# Side-chain substitutions in a minibinder against an ACC oxidase homolog

The target was 1-aminocyclopropane-1-carboxylate (ACC) oxidase homolog 1 from Rosaceae, possibly just one domain of it.

Target sequence: MFDEMPERDAFAWTTMSIKLSGHYYPACPEPDLTLGTIKHSDPSLLTLVLQDKSNGLQVLHNDQWVDVPAVDEAFVANIGDFMQLLSNDKFKSVEHRVLATSLGKPRISAATFFLPCAKDIHKPCGPIKELLSDNSPPIYRITSYAEFMSHYTVEGQIGVRALPHFKL

Starting minibinder: MQIIFIVKFSDFGGFSAEKIFEVIIRALIKFYKNDEEKNKEVEFKDDDGYIIKARLNDDGTILITIKNPDGKEAEIIV

Structure prediction before any mutation:
Amino acid sequence: MFDEMPERDAFAWTTMSIKLSGHYYPACPEPDLTLGTIKHSDPSLLTLVLQDKSNGLQVLHNDQWVDVPAVDEAFVANIGDFMQLLSNDKFKSVEHRVLATSLGKPRISAATFFLPCAKDIHKPCGPIKELLSDNSPPIYRITSYAEFMSHYTVEGQIGVRALPHFKL
Amino acid sequence: MQIIFIVKFSDFGGFSAEKIFEVIIRALIKFYKNDEEKNKEVEFKDDDGYIIKARLNDDGTILITIKNPDGKEAEIIV
């Protein structure tokens, strides 16, 4: 299956849908006890986030939460789970969360999600051939975005990541 | 490999979000092509006539330069 895909088409048939989402996080008097969002990873191909100047976005790195500062005129970009699968783990999807703020002001952010187009959600996908070699064999089975999302949704409800389900 | 990127643009206008996504991902794929991706510079031209260059800087960041067919340039640091 993977070897039968044209090299040019390995990425091109993953045409994109773009979803814009605005997020409002109310101020919280007990921010250490309350999260704005729970820990999660994005199921997308790529996510671009523009935040206001409030800090609160954290990523999980080596079992520790690391703050991601808001930088003027910059986006925070993170790889989504589906792109981690397609990249054969060359690009990693990070778990992240948003803390509640105690400053009496809400947090506002905007996110742009790059997703497979609706017409392509059933197309078979696997690791991109350009990223494979004798030293980097495929580690994920062929799947579709629709199948991936089915597991992401169910397993996210119980705090389990979907990617391990798809490993060979 | 970085777990999250700070994406800065020097010239934002004239580039759609879809083109920016395509350029970032295609540049990363070409940069990490096979286990010999330790090579530090790539250049390619897409079907729309955009010229894309990516270079690994000494500080570990990647500089991506995009030039559209009209000669307008933008830089992305990842």

All structures were predicted, and computation, not experiment, decided whether each substitution strengthened binding, weakened it or left it alone.

## The binder's helix and the target's nonpolar face

The first candidate changed the binder's isoleucine 3 to threonine, phenylalanine 21 to methionine, asparagine 34 to alanine and aspartate 47 to glycine. Ile3 had touched target Val94, and Phe21 had lain against target Phe11, Met16, Leu45, Leu46 and Phe114. Asp47 had grazed target Arg8, while Asn34 had no steady partner.

Predicted affinity was about unchanged, so the starting design remained the parent, the sequence on which candidates were built. Thr3 formed a backbone hydrogen bond with target Ile79, and Met21 met target Leu46, Leu48, Thr112 and Phe114. A flexible nonpolar chain could apparently stand in for the ring.

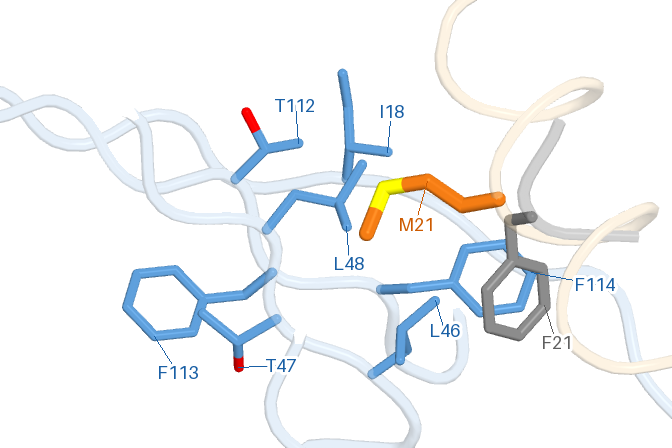
Phenylalanine 21 to methionine, with the old side chain gray, the new one orange and target residues, including Leu46, Leu48 and Phe114, blue. In every panel, a dashed line is a polar contact in that particular model; a bond that most other predictions lack is treated as absent in the text.

Next came phenylalanine 9 to tyrosine, phenylalanine 21 to tyrosine, isoleucine 25 to arginine and isoleucine 29 to leucine. Besides Phe21's cluster, the old target partners included Phe75 for Phe9, Phe11 and Met83 for Ile25, and Phe91, Ile128 and Leu131 for Ile29. The candidate scored below the parent and could not be placed reliably on the target. Burying a charge or hydroxyl among nonpolar residues may have been costly.

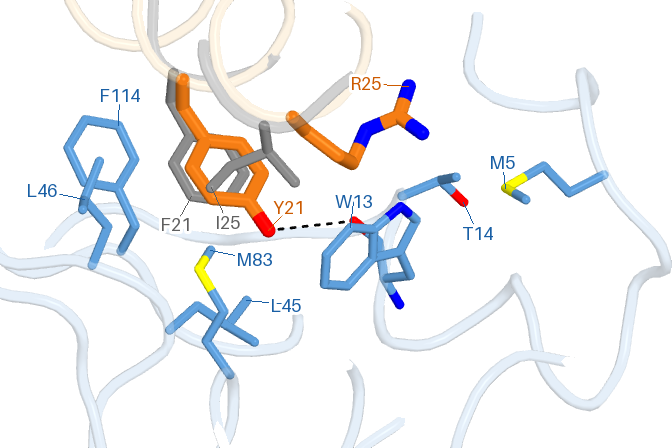
Phenylalanine 21 to tyrosine and isoleucine 25 to arginine, near target Leu45, Met83 and Phe114.

Glutamate 22 to serine, at a position without lasting contacts, was paired with isoleucine 25 to phenylalanine, facing target Phe11 and Met83. Predicted affinity decreased. The complex was too uncertain to show why, though the larger ring may have crowded the interface.

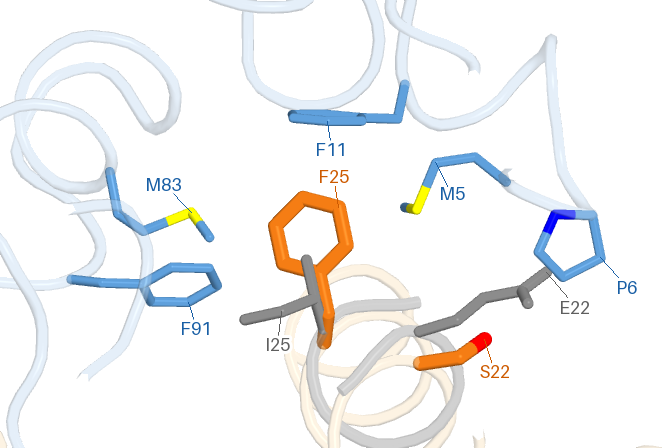
Isoleucine 25 to phenylalanine and glutamate 22 to serine, near target Phe11, Met83 and Phe91.

## The loops flanking the binder's first strand

Isoleucine 3 to proline and phenylalanine 9 to lysine replaced residues touching target Val94 and Phe75, respectively. The pair scored level with the parent and was not kept. Pro3 met target Lys92 and Val94, while Lys9 retained target Phe75 and formed a backbone hydrogen bond with target Glu73. Lysine's hydrocarbon stem probably replaced some of the ring's packing.

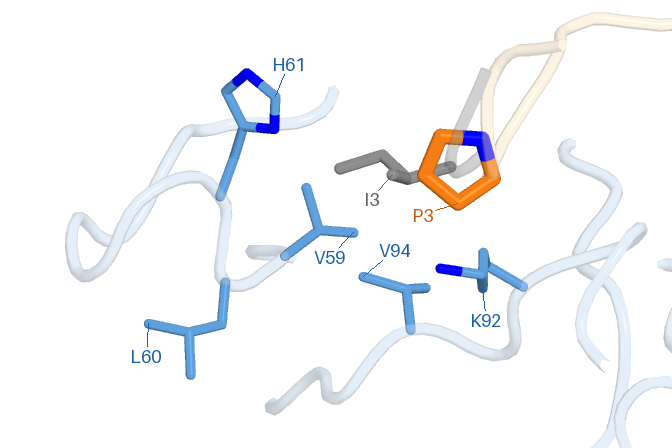
Isoleucine 3 to proline, beside target Lys92 and Val94.

Phenylalanine 9 to lysine, beside target Phe75, was then combined with glutamate 22 to serine, where there was no steady contact. This candidate was predicted to bind worse and had no dependable arrangement. Since Lys9 had just been tolerated, suspicion fell on Ser22, as serine favors helices less than glutamate does.

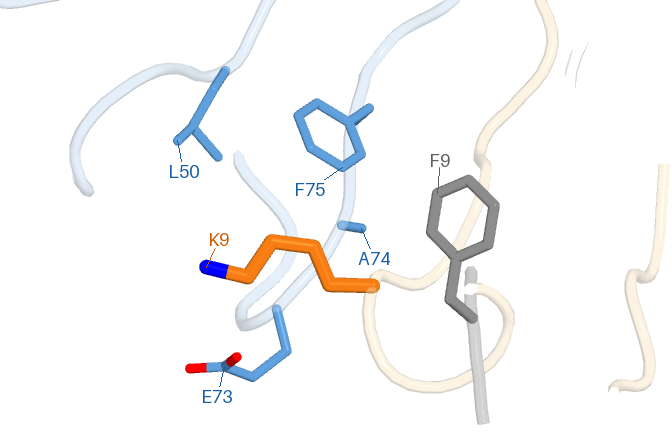
Phenylalanine 9 to lysine, beside target Glu73 and Phe75.

Another candidate carried isoleucine 3 to valine, next to target Val94, and glutamate 37 to tyrosine, off the interface. By the model, it was about as likely to bind as the parent, which stayed. Val3 kept target Val94 and added His61. The binder shifted, bringing both Glu22 and Arg26 near target Arg8, where attraction and repulsion may have offset each other.

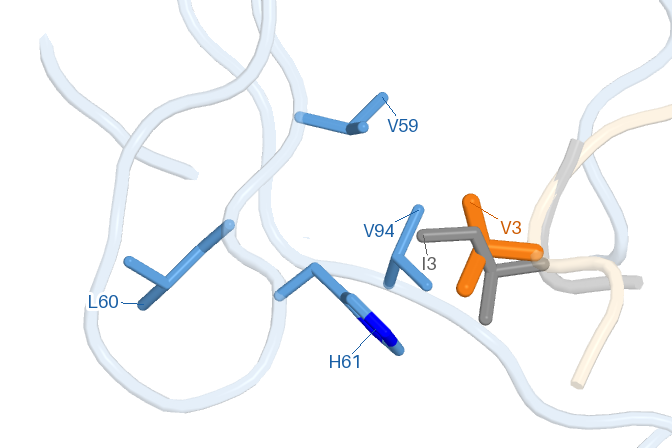
Isoleucine 3 to valine, beside target His61 and Val94.

Isoleucine 4 to threonine came with glutamate 18 to proline. Ile4 had rested on target Val59 and Val76, and Glu18 on target Ile18. The result was a poorer predicted binder with no trustworthy placement. Lost nonpolar packing or a proline-distorted helix could each explain it.

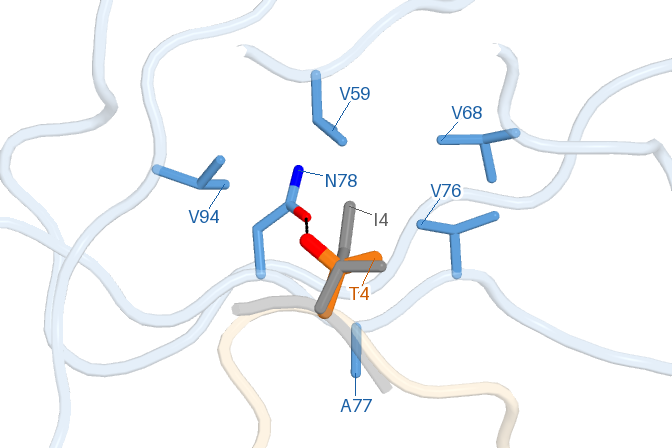
Isoleucine 4 to threonine, near target Val59, Val68 and Val76.

## The surface around target Phe114 and Phe75

Phenylalanine 21 to isoleucine altered the contact with target Leu45, Leu46 and Phe114, while aspartate 35 to glutamine changed a loop residue without a partner. Predicted affinity fell, and no clear binding mode emerged. Short, branched isoleucine perhaps could not reach as far as phenylalanine or methionine.

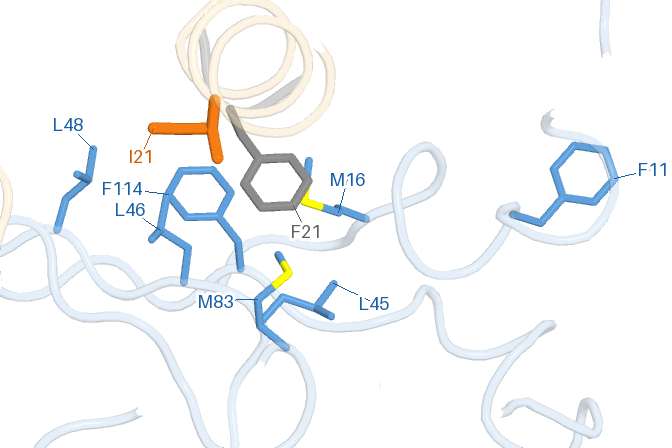
Phenylalanine 21 to isoleucine, among target Leu45, Leu46 and Phe114.

Phenylalanine 21 to isoleucine was also tested with alanine 17 to proline, both old residues having touched target Phe114. The combination scored below the parent, again without a credible complex. The shared Ile21 was the likeliest cause, although it was never tested alone.

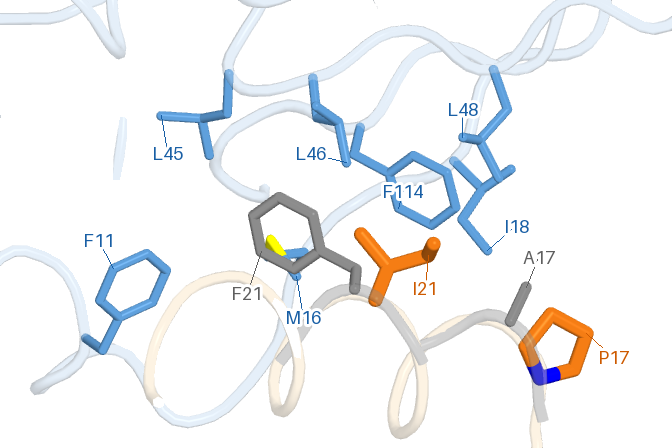
Phenylalanine 21 to isoleucine and alanine 17 to proline, near target Ile18, Leu46 and Phe114.

The next candidate joined isoleucine 3 to proline and phenylalanine 9 to lysine, by target Val94 and Phe75, with lysine 8 to tyrosine and alanine 17 to methionine. Lys8 had only brushed target Val71, Glu73 and Ala74, and Ala17 had touched target Phe114.

Predicted affinity increased, and all four substitutions entered the new parent. Pro3 met target Val59, His61 and Val94, and Lys9 made its backbone bond to target Glu73. Tyr8 lay on target Ala74, and Met17 reached target Phe75. Because Pro3 and Lys9 together had been neutral, the gain probably involved added packing from Tyr8, Met17 or both.

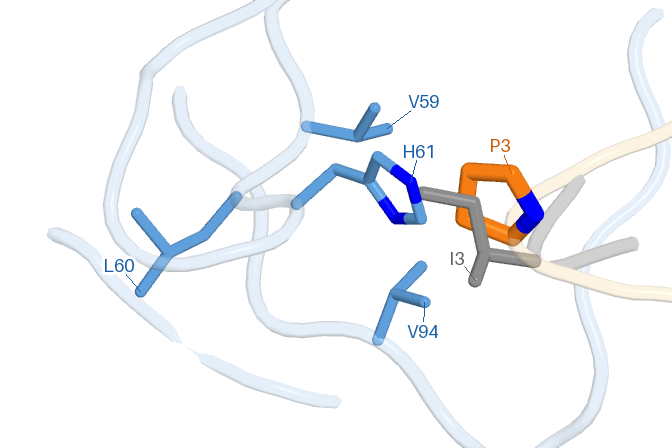
Isoleucine 3 to proline, near target Val59, His61 and Val94.

Phenylalanine 21 to aspartate and leucine 28 to histidine followed. Phe21 had sat among target Met16, Leu45, Leu46 and Phe114, and Leu28 against target Phe91. The model rated this candidate far less likely to bind and could not position it with confidence. Stripping water from a carboxylate in such oily surroundings was a plausible penalty, and polar His28 may have added to it.

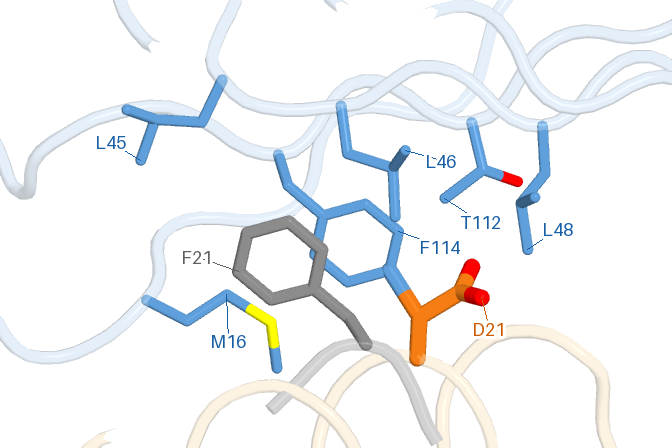
Phenylalanine 21 to aspartate, among target Met16, Leu46 and Phe114.

Valine 7 to isoleucine was tried with glutamate 18 to glutamine. Val7 had shared a backbone hydrogen bond with target Phe75, and Glu18 had touched target Ile18.

This was a far better predicted binder and became the parent. Ile7 kept the bond and reached target Ala77, while Gln18 met target Met16. Nearby, Ile6 gained target Val76, Tyr8 gained target Val71, and Lys9 formed a salt bridge with target Glu73. The extra carbon may have seated the paired strands more snugly, though its effect could not be separated from Gln18's.

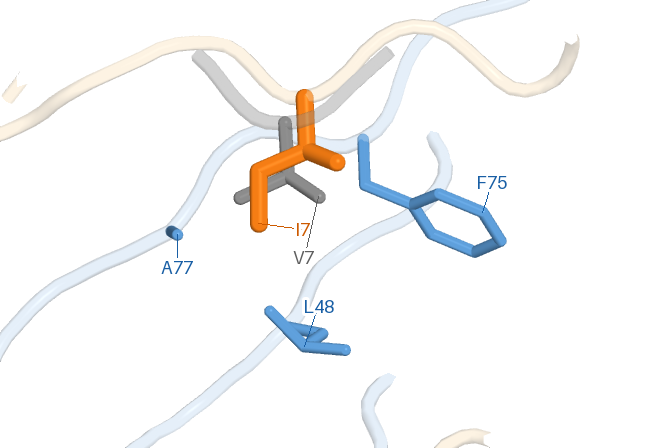
Valine 7 to isoleucine, beside target Leu48, Phe75 and Ala77.

## The patch around target Phe91

One candidate combined proline 3 to threonine, glutamate 22 to glutamine, arginine 26 to glutamine and isoleucine 29 to valine. Pro3 had touched target Val94, Glu22 had skimmed target Trp13, and Arg26 had no steady partner. Ile29 had nestled among target Phe11, Phe91, Ile128 and Leu131. Predicted affinity dropped sharply, leaving no reliable structure. Valine may have underfilled that site, but the other substitutions could not be excluded.

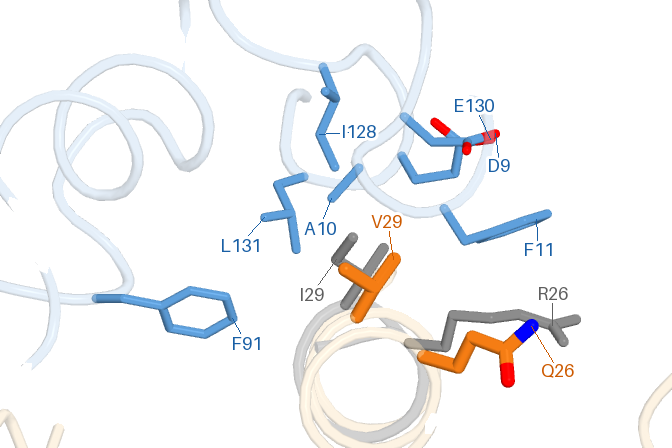
Isoleucine 29 to valine and arginine 26 to glutamine, near target Phe11, Phe91 and Leu131.

Phenylalanine 12 to leucine and tyrosine 32 to isoleucine replaced rings lying on target Phe75 and Phe91, respectively. The pair scored far below the parent. Ile32 touched target Ser87, Lys90, Phe91 and Leu131, but Leu12 scarcely reached target Phe75. Despite some new contacts elsewhere, Ile7 lost target Ala77, and Phe21 lost target Met16 and Leu45. Gains at the edge seemingly could not repay a disturbed center.

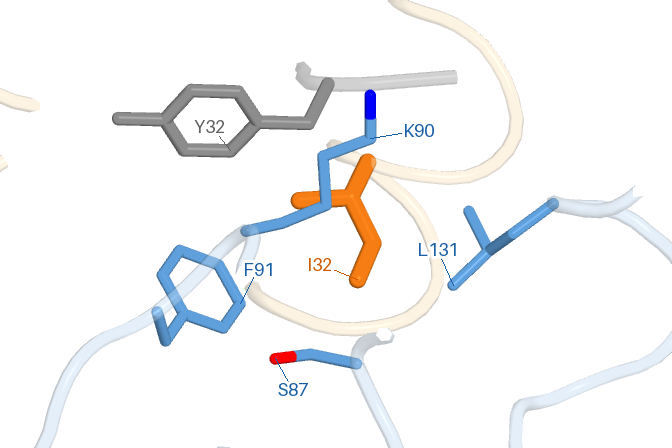
Tyrosine 32 to isoleucine, near target Lys90, Phe91 and Leu131.

## The paired strands and the interface rim

Isoleucine 4 to valine and isoleucine 6 to threonine shortened two side chains on target Val76, with Ile4 also touching target Val59 and Val68. The candidate was predicted to bind better and became the parent. Val4 kept target Val68 and Val76, Thr6 only grazed target Ala74 and Phe75, and Phe12 lost target Phe75. These contacts did not explain the gain.

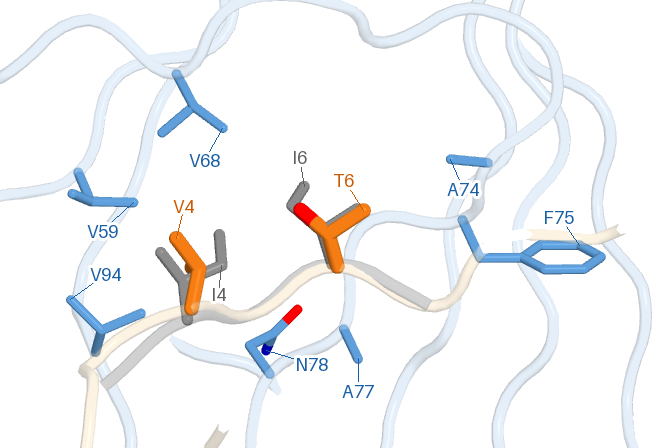
Isoleucine 4 to valine and isoleucine 6 to threonine, near target Val68, Ala74 and Phe75.

Methionine 1 to phenylalanine, phenylalanine 5 to tyrosine, lysine 9 to serine and glutamate 22 to leucine came together. Met1 had touched target Ile79 and Phe91, Phe5 had paired with target Ala77, Lys9 had held target Glu73, and Glu22 had been free. Predicted affinity decreased greatly, and the binder's position became uncertain. Serine could not supply the salt bridge, and Tyr5 may have buried a hydroxyl.

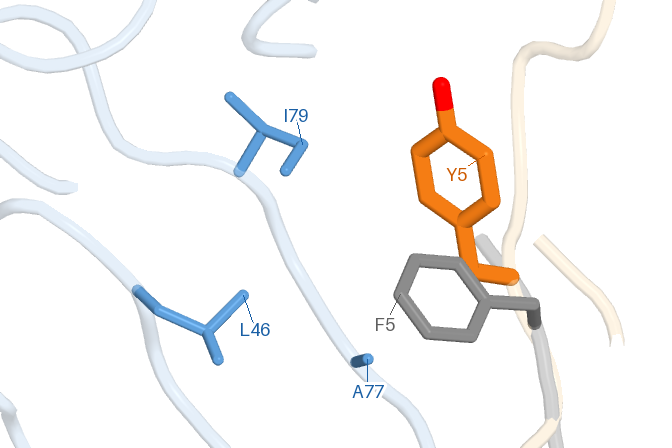
Phenylalanine 5 to tyrosine, near target Leu46, Ala77 and Ile79.

Valine 4 to isoleucine and threonine 6 to isoleucine were combined with lysine 38 to glycine and isoleucine 64 to leucine. Val4 had touched target Val68 and Val76, Thr6 had brushed target Ala74 and Phe75, and the other two lay off the interface. This was a much poorer predicted binder, even though Ile4 added target Val59 and Asn78, and Ile6 regained target Val76. Undoing the previous gain probably contributed, and Gly38 or Leu64 may have unsettled the binder's fold.

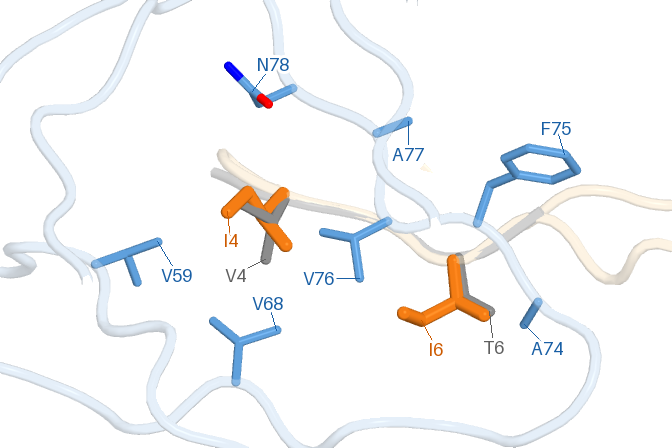
Valine 4 to isoleucine and threonine 6 to isoleucine, near target Val59, Val76 and Asn78.

Glutamate 22 to serine, at a position without a steady partner, accompanied lysine 33 to arginine, in light contact with target Glu130 and Leu131. The candidate scored below the parent. Arg33 gained nothing, Ser22 just grazed target Phe11, and Met17 lost target Leu48. Every candidate carrying Ser22 had lost ground, consistent with a less stable helix.

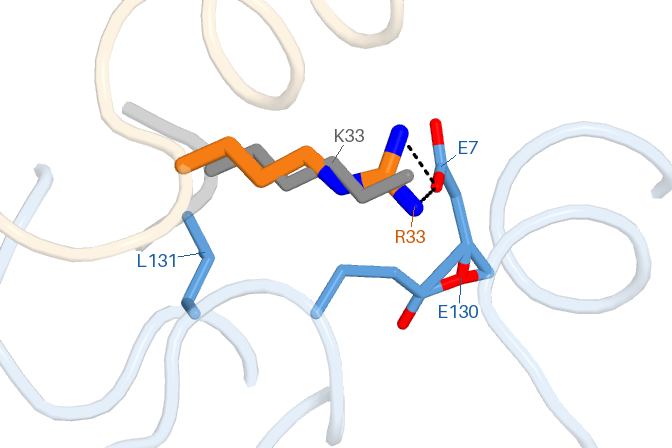
Lysine 33 to arginine, near target Glu7, Glu130 and Leu131.

## The whole interface

The best design carried Pro3, Val4, Thr6, Ile7, Tyr8, Lys9, Met17 and Gln18, and was predicted to bind far better than the start, with a confidently modelled interface.

Final sequence: MQPVFTIYKSDFGGFSMQKIFEVIIRALIKFYKNDEEKNKEVEFKDDDGYIIKARLNDDGTILITIKNPDGKEAEIIV

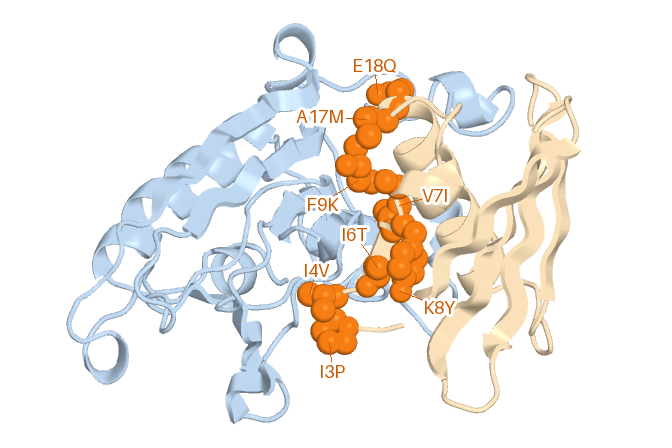
The final complex, with the target pale blue, the binder pale orange and side chains that differ from the start as orange spheres.

The predictions favored a binder strand whose positions 5, 7 and 9 made backbone hydrogen bonds with target Ala77, Phe75 and Glu73. Its preferred side chains were nonpolar Phe5 and Ile7, aromatic Tyr8 and positive Lys9, with small branched residues at 4 and 6. Position 3 was permissive.

On the helix, they favored methionine at 17 and a large nonpolar residue at 21, both against target Phe114. Ile25 covered target Met83, while Leu28, Ile29 and Tyr32 surrounded target Phe91.

Although substitutions were always tested in groups, the predictions argued against polar or charged residues on that helix face, isoleucine at 21, valine at 29, serine at 22, proline at 17 or 18, and removing the rings at 12 and 32 together.